The target is an Rhs element protein from Enterobacteriaceae.

Target sequence: MNEAKEKDLGTYKKSTLKTEKITRGLFSNDEITLIYFSEYSKRIVQEVFVFNVEDKKVKLKGYRYDSIN

Starting nanobody, numbered sequentially along the chain: QVQLVESGGGLVQPGGSLRLSCAASGFTFSNAFMNWYRQVPGQGLEWVTSISPLGGTYYADSVKGRFTVSRDNPKSTVSLQMNSLKPEDTGVYYCMAVELPPGVKNHWGQGTQVTVSS

Backbone model:
């Protein structure tokens, strides 16, 4: 996974946070989505991190990246 | 080289207050999800609070209404204001950063002792 990402994207340079979205659950955990534009040596991507707020911790639920160019 | 340095711990009477601070370096602080954990005697590591990059706050039920987390992105600091302290709040408090991007990397401070005792 990390090795495949390094091969695809190259080395990390920098990121800018574009979006923080909070979805409050009535019958489910709250969800926090963070979206960055990230520059790597080979590509610029959108990186998305999704967290759940559980009763004992904030836990990473999902991760993906997509080429912008 | 990432560093997280906690300060502000000490001995306090029940009902008292303390303010913890965490100074961060070596990563892009404004991008990070910042957290406080505590190691309570006789128990495992316990999540206390989190603060998102843009200031959304989340608290364990045991500390809601008594503790307030805040961050100062220009100064790369996170603070924890602890009011109405109880003996069960005694423990070592750790600052923890979730650095993202590029991946998700967890960084831990060395901790600061909080003792609530009469």

Every structure and effect described here comes from computational prediction, not from measurement.

Is Y to F at position 58 of the binder likely to hurt the interaction? No, it is predicted to help greatly, and this variant becomes the incumbent. In CDR2, the tyrosine lies against the target's I32 and V53. Phenylalanine keeps both and reaches I22, R24 and D30, while the backbone of binder T57 gains a hydrogen bond to target R24. Shedding the hydroxyl may let the loop settle more comfortably.

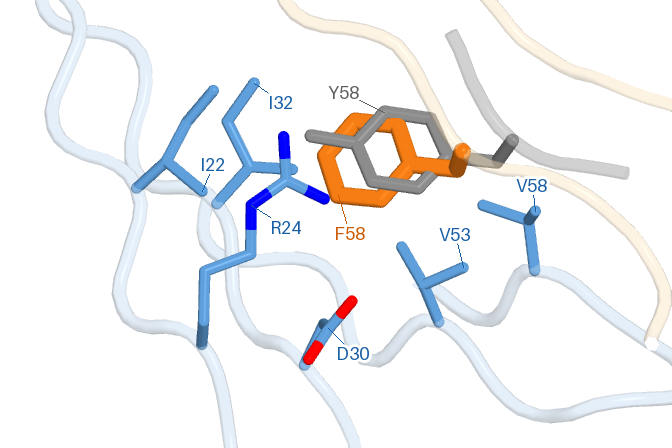
Y to F at position 58, with the old side chain gray, the new one orange, and target I22, R24, D30, I32, V53 and V58 blue. Dashes in these pictures mark polar contacts in a single prediction; only those that persist from model to model count as bonds in the text.

Would swapping the incumbent for a variant with G to Y at position 55 improve our binder? No, the prediction is a lateral move. Glycine and tyrosine alike only graze the target's E20, so the added ring finds nothing to hold in this part of CDR2.

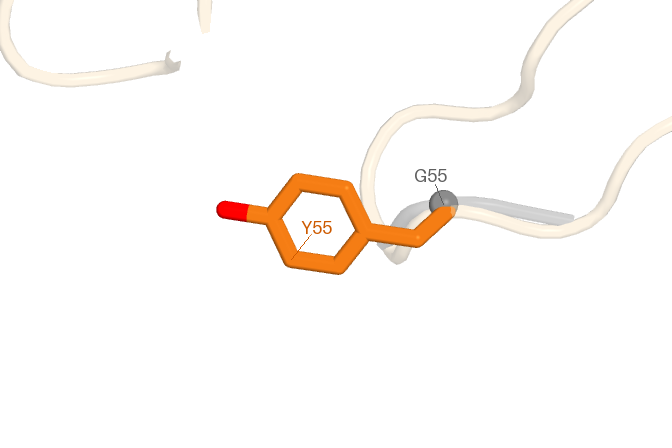
G to Y at position 55, with no target residue near enough to draw.

If the binder carried L to Y at position 54, would it bind more strongly? No, predicted binding stays about the same. Both CDR2 residues rest against the target's L17 and E20 and hydrogen-bond to E20 through their backbone. Tyrosine adds a hydrogen bond to the backbone of L17, which may merely replace one with water.

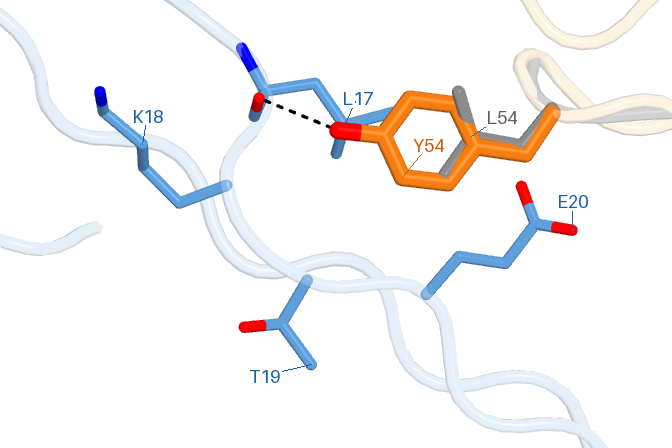
L to Y at position 54, beside target L17, K18, T19 and E20.

Does V to T at position 104 compromise recognition of the target? No, recognition is predicted to be unaffected. Threonine has nearly the shape of valine and keeps this CDR3 position's contact with the target's F49.

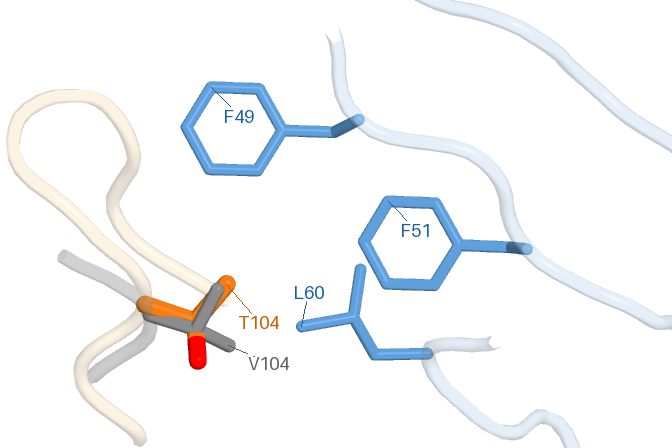
V to T at position 104, beside target F49, F51 and L60.

Would T to D at position 57 disrupt binding? No, modelled binding looks undisturbed. The backbone hydrogen bond from CDR2 to the target's R24 survives, and aspartate adds a salt bridge to the same arginine. Such pairs often earn little on a protein surface, where water already satisfies both charges.

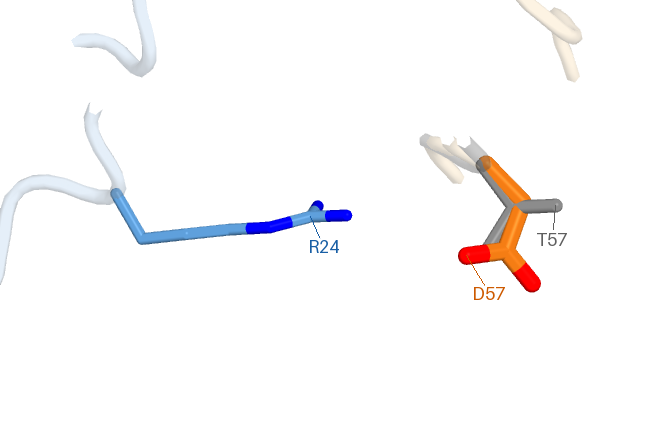
T to D at position 57, beside target R24.

Does P to S at position 102 weaken or strengthen the binder's grip? It weakens the predicted grip. This CDR3 proline sits against the target's Y12 and Y40, and its backbone hydrogen-bonds to K5. Serine retains only the Y12 contact, perhaps because a more flexible loop no longer holds the same shape.

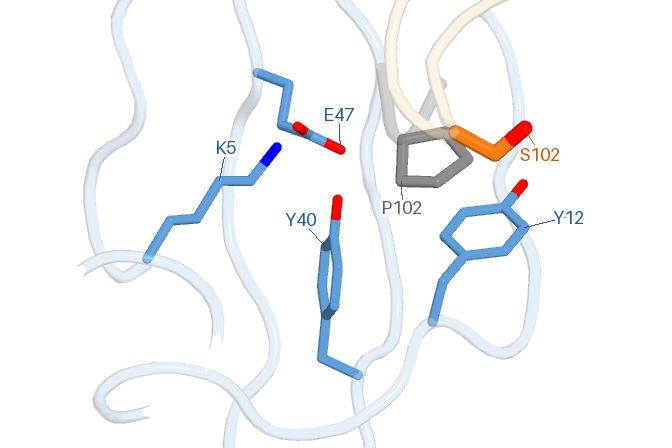
P to S at position 102, beside target K5, Y12, Y40 and E47.

Are L to F at position 54, L to I at position 100 and P to Y at position 101 together likely to hurt the interaction? Yes, the predicted damage is large. The new residues at 54 and 100 keep the old contacts, and binder Y101 even gains hydrogen bonds to the target's S38 and E47. But binder P102 loses target K5 and Y40, and binder N31 loses its hydrogen bond to the backbone of S15. A rearranged CDR3 could be responsible, though no single edit can be blamed.

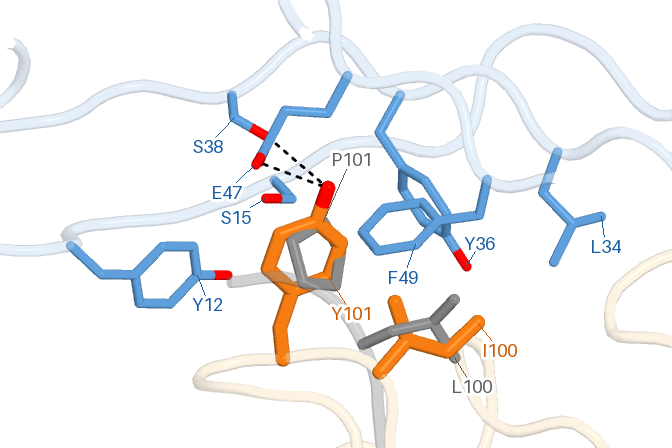
P to Y at position 101 and L to I at position 100, beside target Y12, S15, L34, Y36, S38, E47 and F49.

Would trading the incumbent for L to E at position 100 be an improvement? No, it is a predicted setback. The CDR3 leucine nestles among the target's Y36, F49 and F51. Glutamate touches the same rings and adds hydrogen bonds to Y36, but these probably cannot repay the cost of drawing a charge out of water onto an aromatic patch.

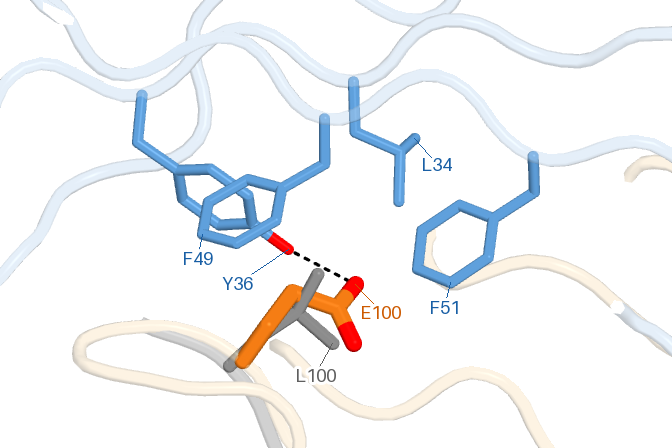
L to E at position 100, beside target L34, Y36, F49 and F51.

With P to L at position 102, would binding get stronger? No, it is expected to weaken. Like serine, leucine keeps the target's Y12 but gives up Y40 and the hydrogen bond to K5, and binder V104 also slips off target F49. A hydrophobic side chain alone does not seem to replace proline's ring.

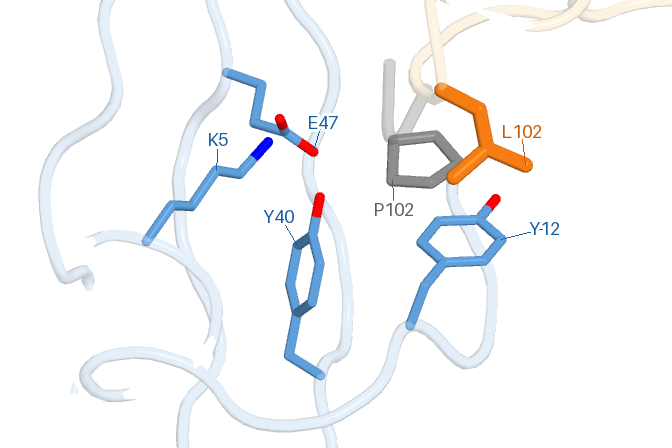
P to L at position 102, beside target K5, Y12, Y40 and E47.

Do F to I at position 33, N to V at position 35 and P to W at position 101 compromise recognition? No, computed recognition is much the same. In CDR1, residue 33 keeps the target's I32 and trades V58 for F51, while residue 35 only brushes V58 before and after. Tryptophan covers much of proline's old site, reaches target Y12 and hydrogen-bonds to E47. In this company, at least, a large ring fits at 101.

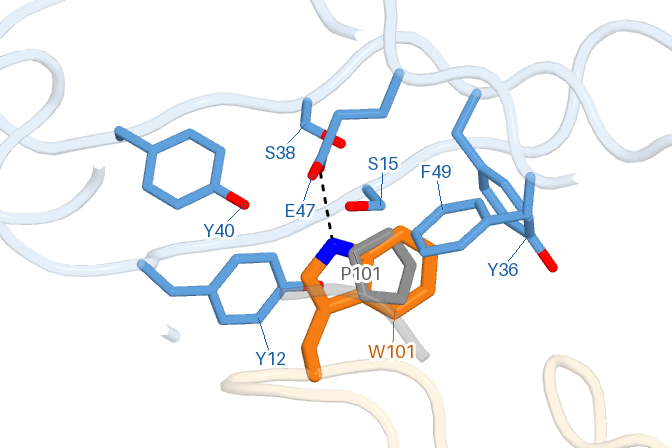
P to W at position 101, beside target Y12, S15, Y36, S38, Y40, E47 and F49.

Would F to I at position 33, T to Q at position 57 and P to F at position 102 disrupt binding? No, predicted binding holds steady. Binder I33 meets the target's L34 and F51 in place of I32 and V58, and binder Q57 keeps the backbone bond to R24. Binder F102 leaves proline's partners for the target's Y36, F49 and F51. That new seat may offset the loss of the old one, although the accompanying edits leave this uncertain.

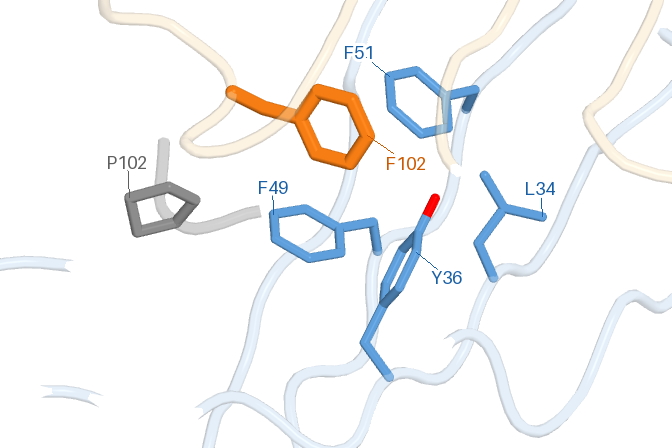
P to F at position 102, with the old binder laid onto the new pose, beside target L34, Y36, F49 and F51.

Does F to A at position 58 loosen or tighten the grip? Neither, the modelled grip is essentially unchanged. Alanine gives up the target's I22, I32 and V53 and scarcely reaches R24 and D30. Meanwhile the binder's framework Y37 picks up target K57 and V58, which may compensate. The earlier gain at 58 may thus owe more to removing the hydroxyl than to the ring's contacts.

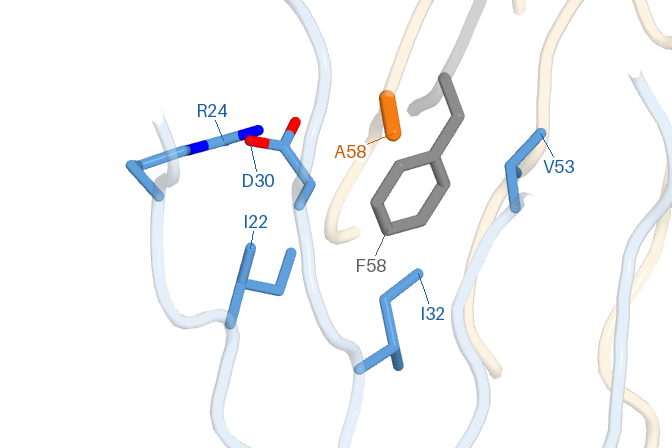
F to A at position 58, beside target I22, R24, D30, I32 and V53.

Is L to V at position 100 likely to hurt the interaction? No, the prediction stays about the same. Valine still reaches the target's Y36, F49 and F51, so a smaller nonpolar side chain appears sufficient here.

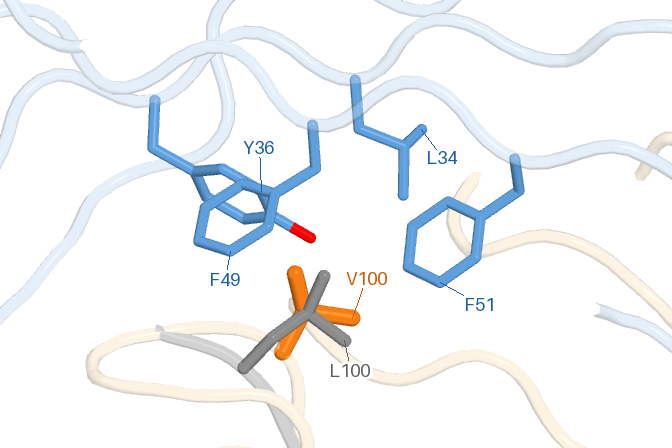
L to V at position 100, beside target L34, Y36, F49 and F51.

Would a variant with P to M at position 53, P to I at position 101 and G to F at position 103 improve on the incumbent? No, it is predicted to be a sideways step. Methionine keeps the CDR2 contacts with the target's L17 and L34, isoleucine exchanges target S15 for Y12, and phenylalanine finds target N2. Binder N31 lets go of target S15 and Y36, so gains and losses may cancel.

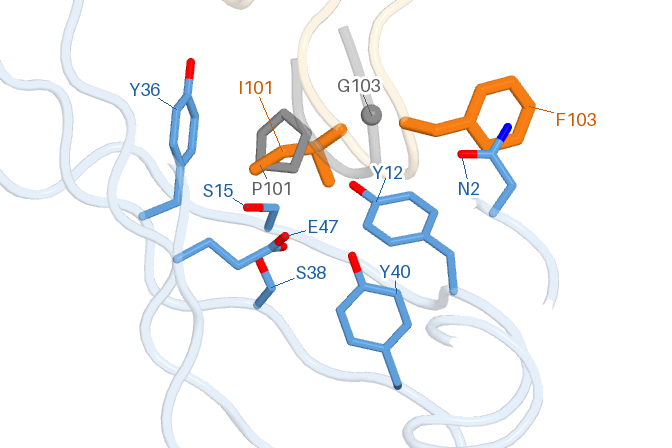
P to I at position 101 and G to F at position 103, beside target N2, Y12, S15, Y36, S38, Y40 and E47.

If the binder carried F to V at position 33, P to K at position 53 and L to M at position 100, would binding strengthen? No, it is predicted to weaken sharply. Valine loses the target's I32 and V58 and hardly reaches L34. Lysine loses target L34 and brings a charge beside L17, while methionine keeps the aromatic patch. Binder N31 again detaches. Poorer coverage of the target's nonpolar strands is a plausible cause, but the edits cannot be separated.

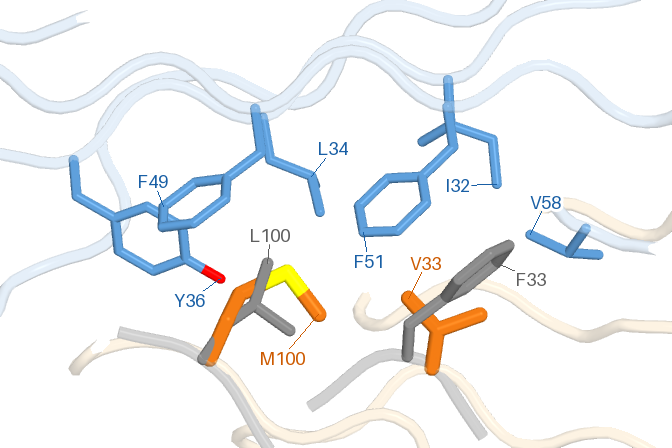
L to M at position 100 and F to V at position 33, beside target I32, L34, Y36, F49, F51 and V58.

Do N to L at position 31, V to I at position 98 and L to P at position 100 compromise recognition? No, predicted recognition improves, and this variant takes over as the incumbent. In CDR1, leucine forgoes asparagine's hydrogen bond to the target's S15 but lies along S15, T16 and L17, keeping the backbone bond to Y36. In CDR3, isoleucine contacts target F51 and V58 where valine only skimmed F51, and proline holds the aromatic patch. Binder Y37 and W47 also gain hydrogen bonds to the target's backbone. Broader nonpolar contact may help, but the credit belongs to the set.

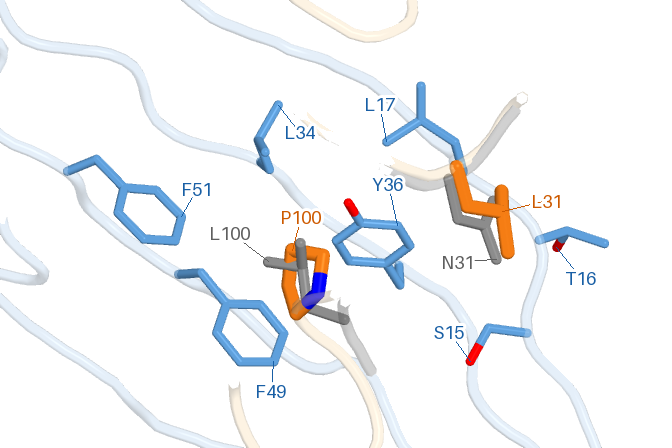
N to L at position 31 and L to P at position 100, beside target S15, T16, L17, L34, Y36, F49 and F51.

Would F to L at position 33 disrupt binding? No, it enhances modelled binding, and the incumbent now carries this edit too. Phenylalanine touches the target's I32, F51 and V58, whereas leucine touches only F51. Elsewhere, binder S52 reaches target I32 and binder E46 forms a salt bridge with K56. The binder may be seating itself differently, since the local contacts alone do not explain the gain.

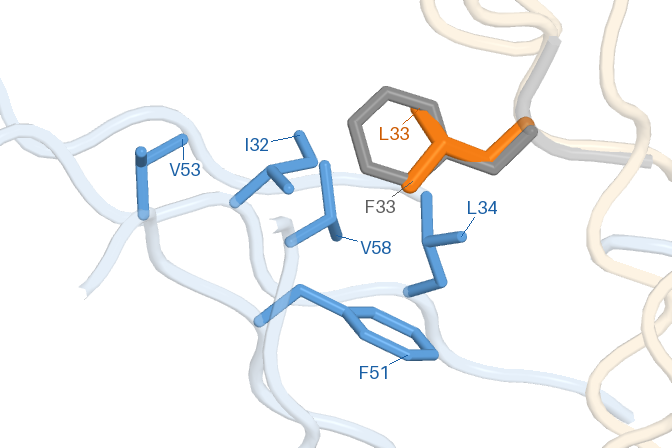
F to L at position 33, beside target I32, L34, F51, V53 and V58.

Does L to Y at position 33 weaken or strengthen the grip? Neither, the predicted grip is about equal. Tyrosine keeps the target's F51 and adds I32 and L34, while binder S52 loses I32. Since this ring is accepted, leucine's advantage over phenylalanine is unlikely to be simply a matter of size.

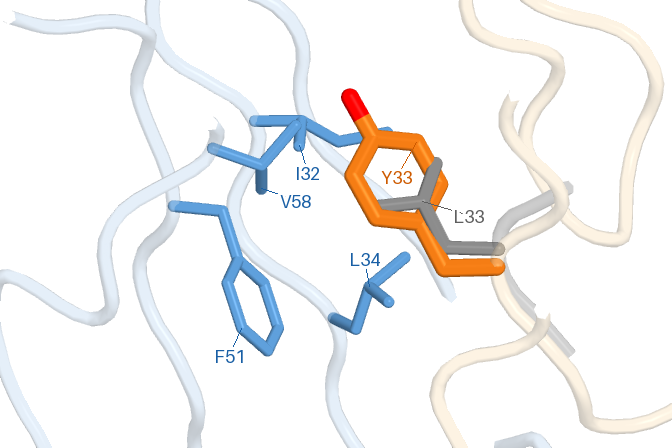
L to Y at position 33, beside target I32, L34, F51 and V58.

Is I to V at position 98 likely to hurt the interaction? No, the predicted interaction hardly changes. Valine keeps the target's F51 and loses V58. This reversal suggests that the earlier joint gain rests more on the edits at 31 and 100, though neither is tested alone.

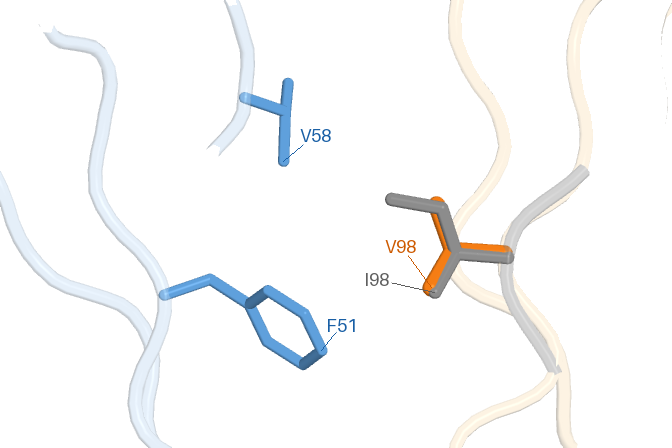
I to V at position 98, beside target F51 and V58.

The best design overall carries N to L at position 31, F to L at position 33, Y to F at position 58, V to I at position 98 and L to P at position 100. It is predicted to bind far better than the starting nanobody, with a confidently modelled interface.

Final sequence: QVQLVESGGGLVQPGGSLRLSCAASGFTFSLALMNWYRQVPGQGLEWVTSISPLGGTFYADSVKGRFTVSRDNPKSTVSLQMNSLKPEDTGVYYCMAIEPPPGVKNHWGQGTQVTVSS

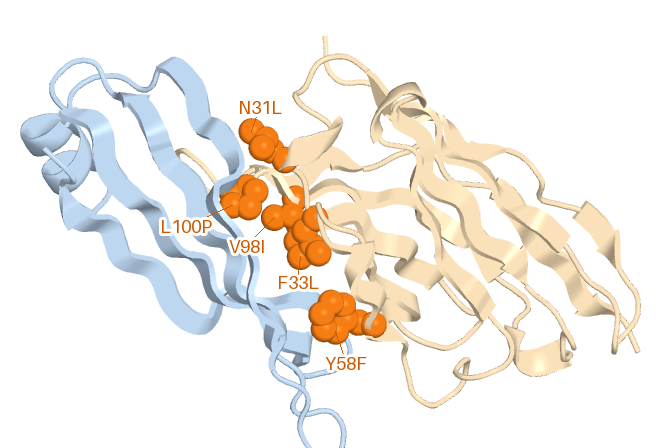
The whole final complex, with the target pale blue, the binder pale orange and the changed side chains as orange spheres.

What does this target want from a binder? The predictions favor nonpolar coverage of its strands, supported by backbone hydrogen bonds. Its Y36, F49 and F51 suit leucine, valine or proline at binder position 100, with proline at 101 and 102 extending the contact to target Y12 and Y40. Leucine at 31 covers target S15 to L17 in the best design, while binder P53 and L54 flank L17. Beside target F51, position 33 favors leucine or tyrosine, and 98 accepts isoleucine or valine. At 58, phenylalanine is strongly preferred to tyrosine, though alanine serves about as well.

The predictions argue against glutamate at 100 and serine or leucine at 102, and counsel caution in combining edits at 100 with edits in the other loops, which can go either way. They show no reward for an extra hydrogen bond at 54, a salt bridge at 57 or bulk at 55.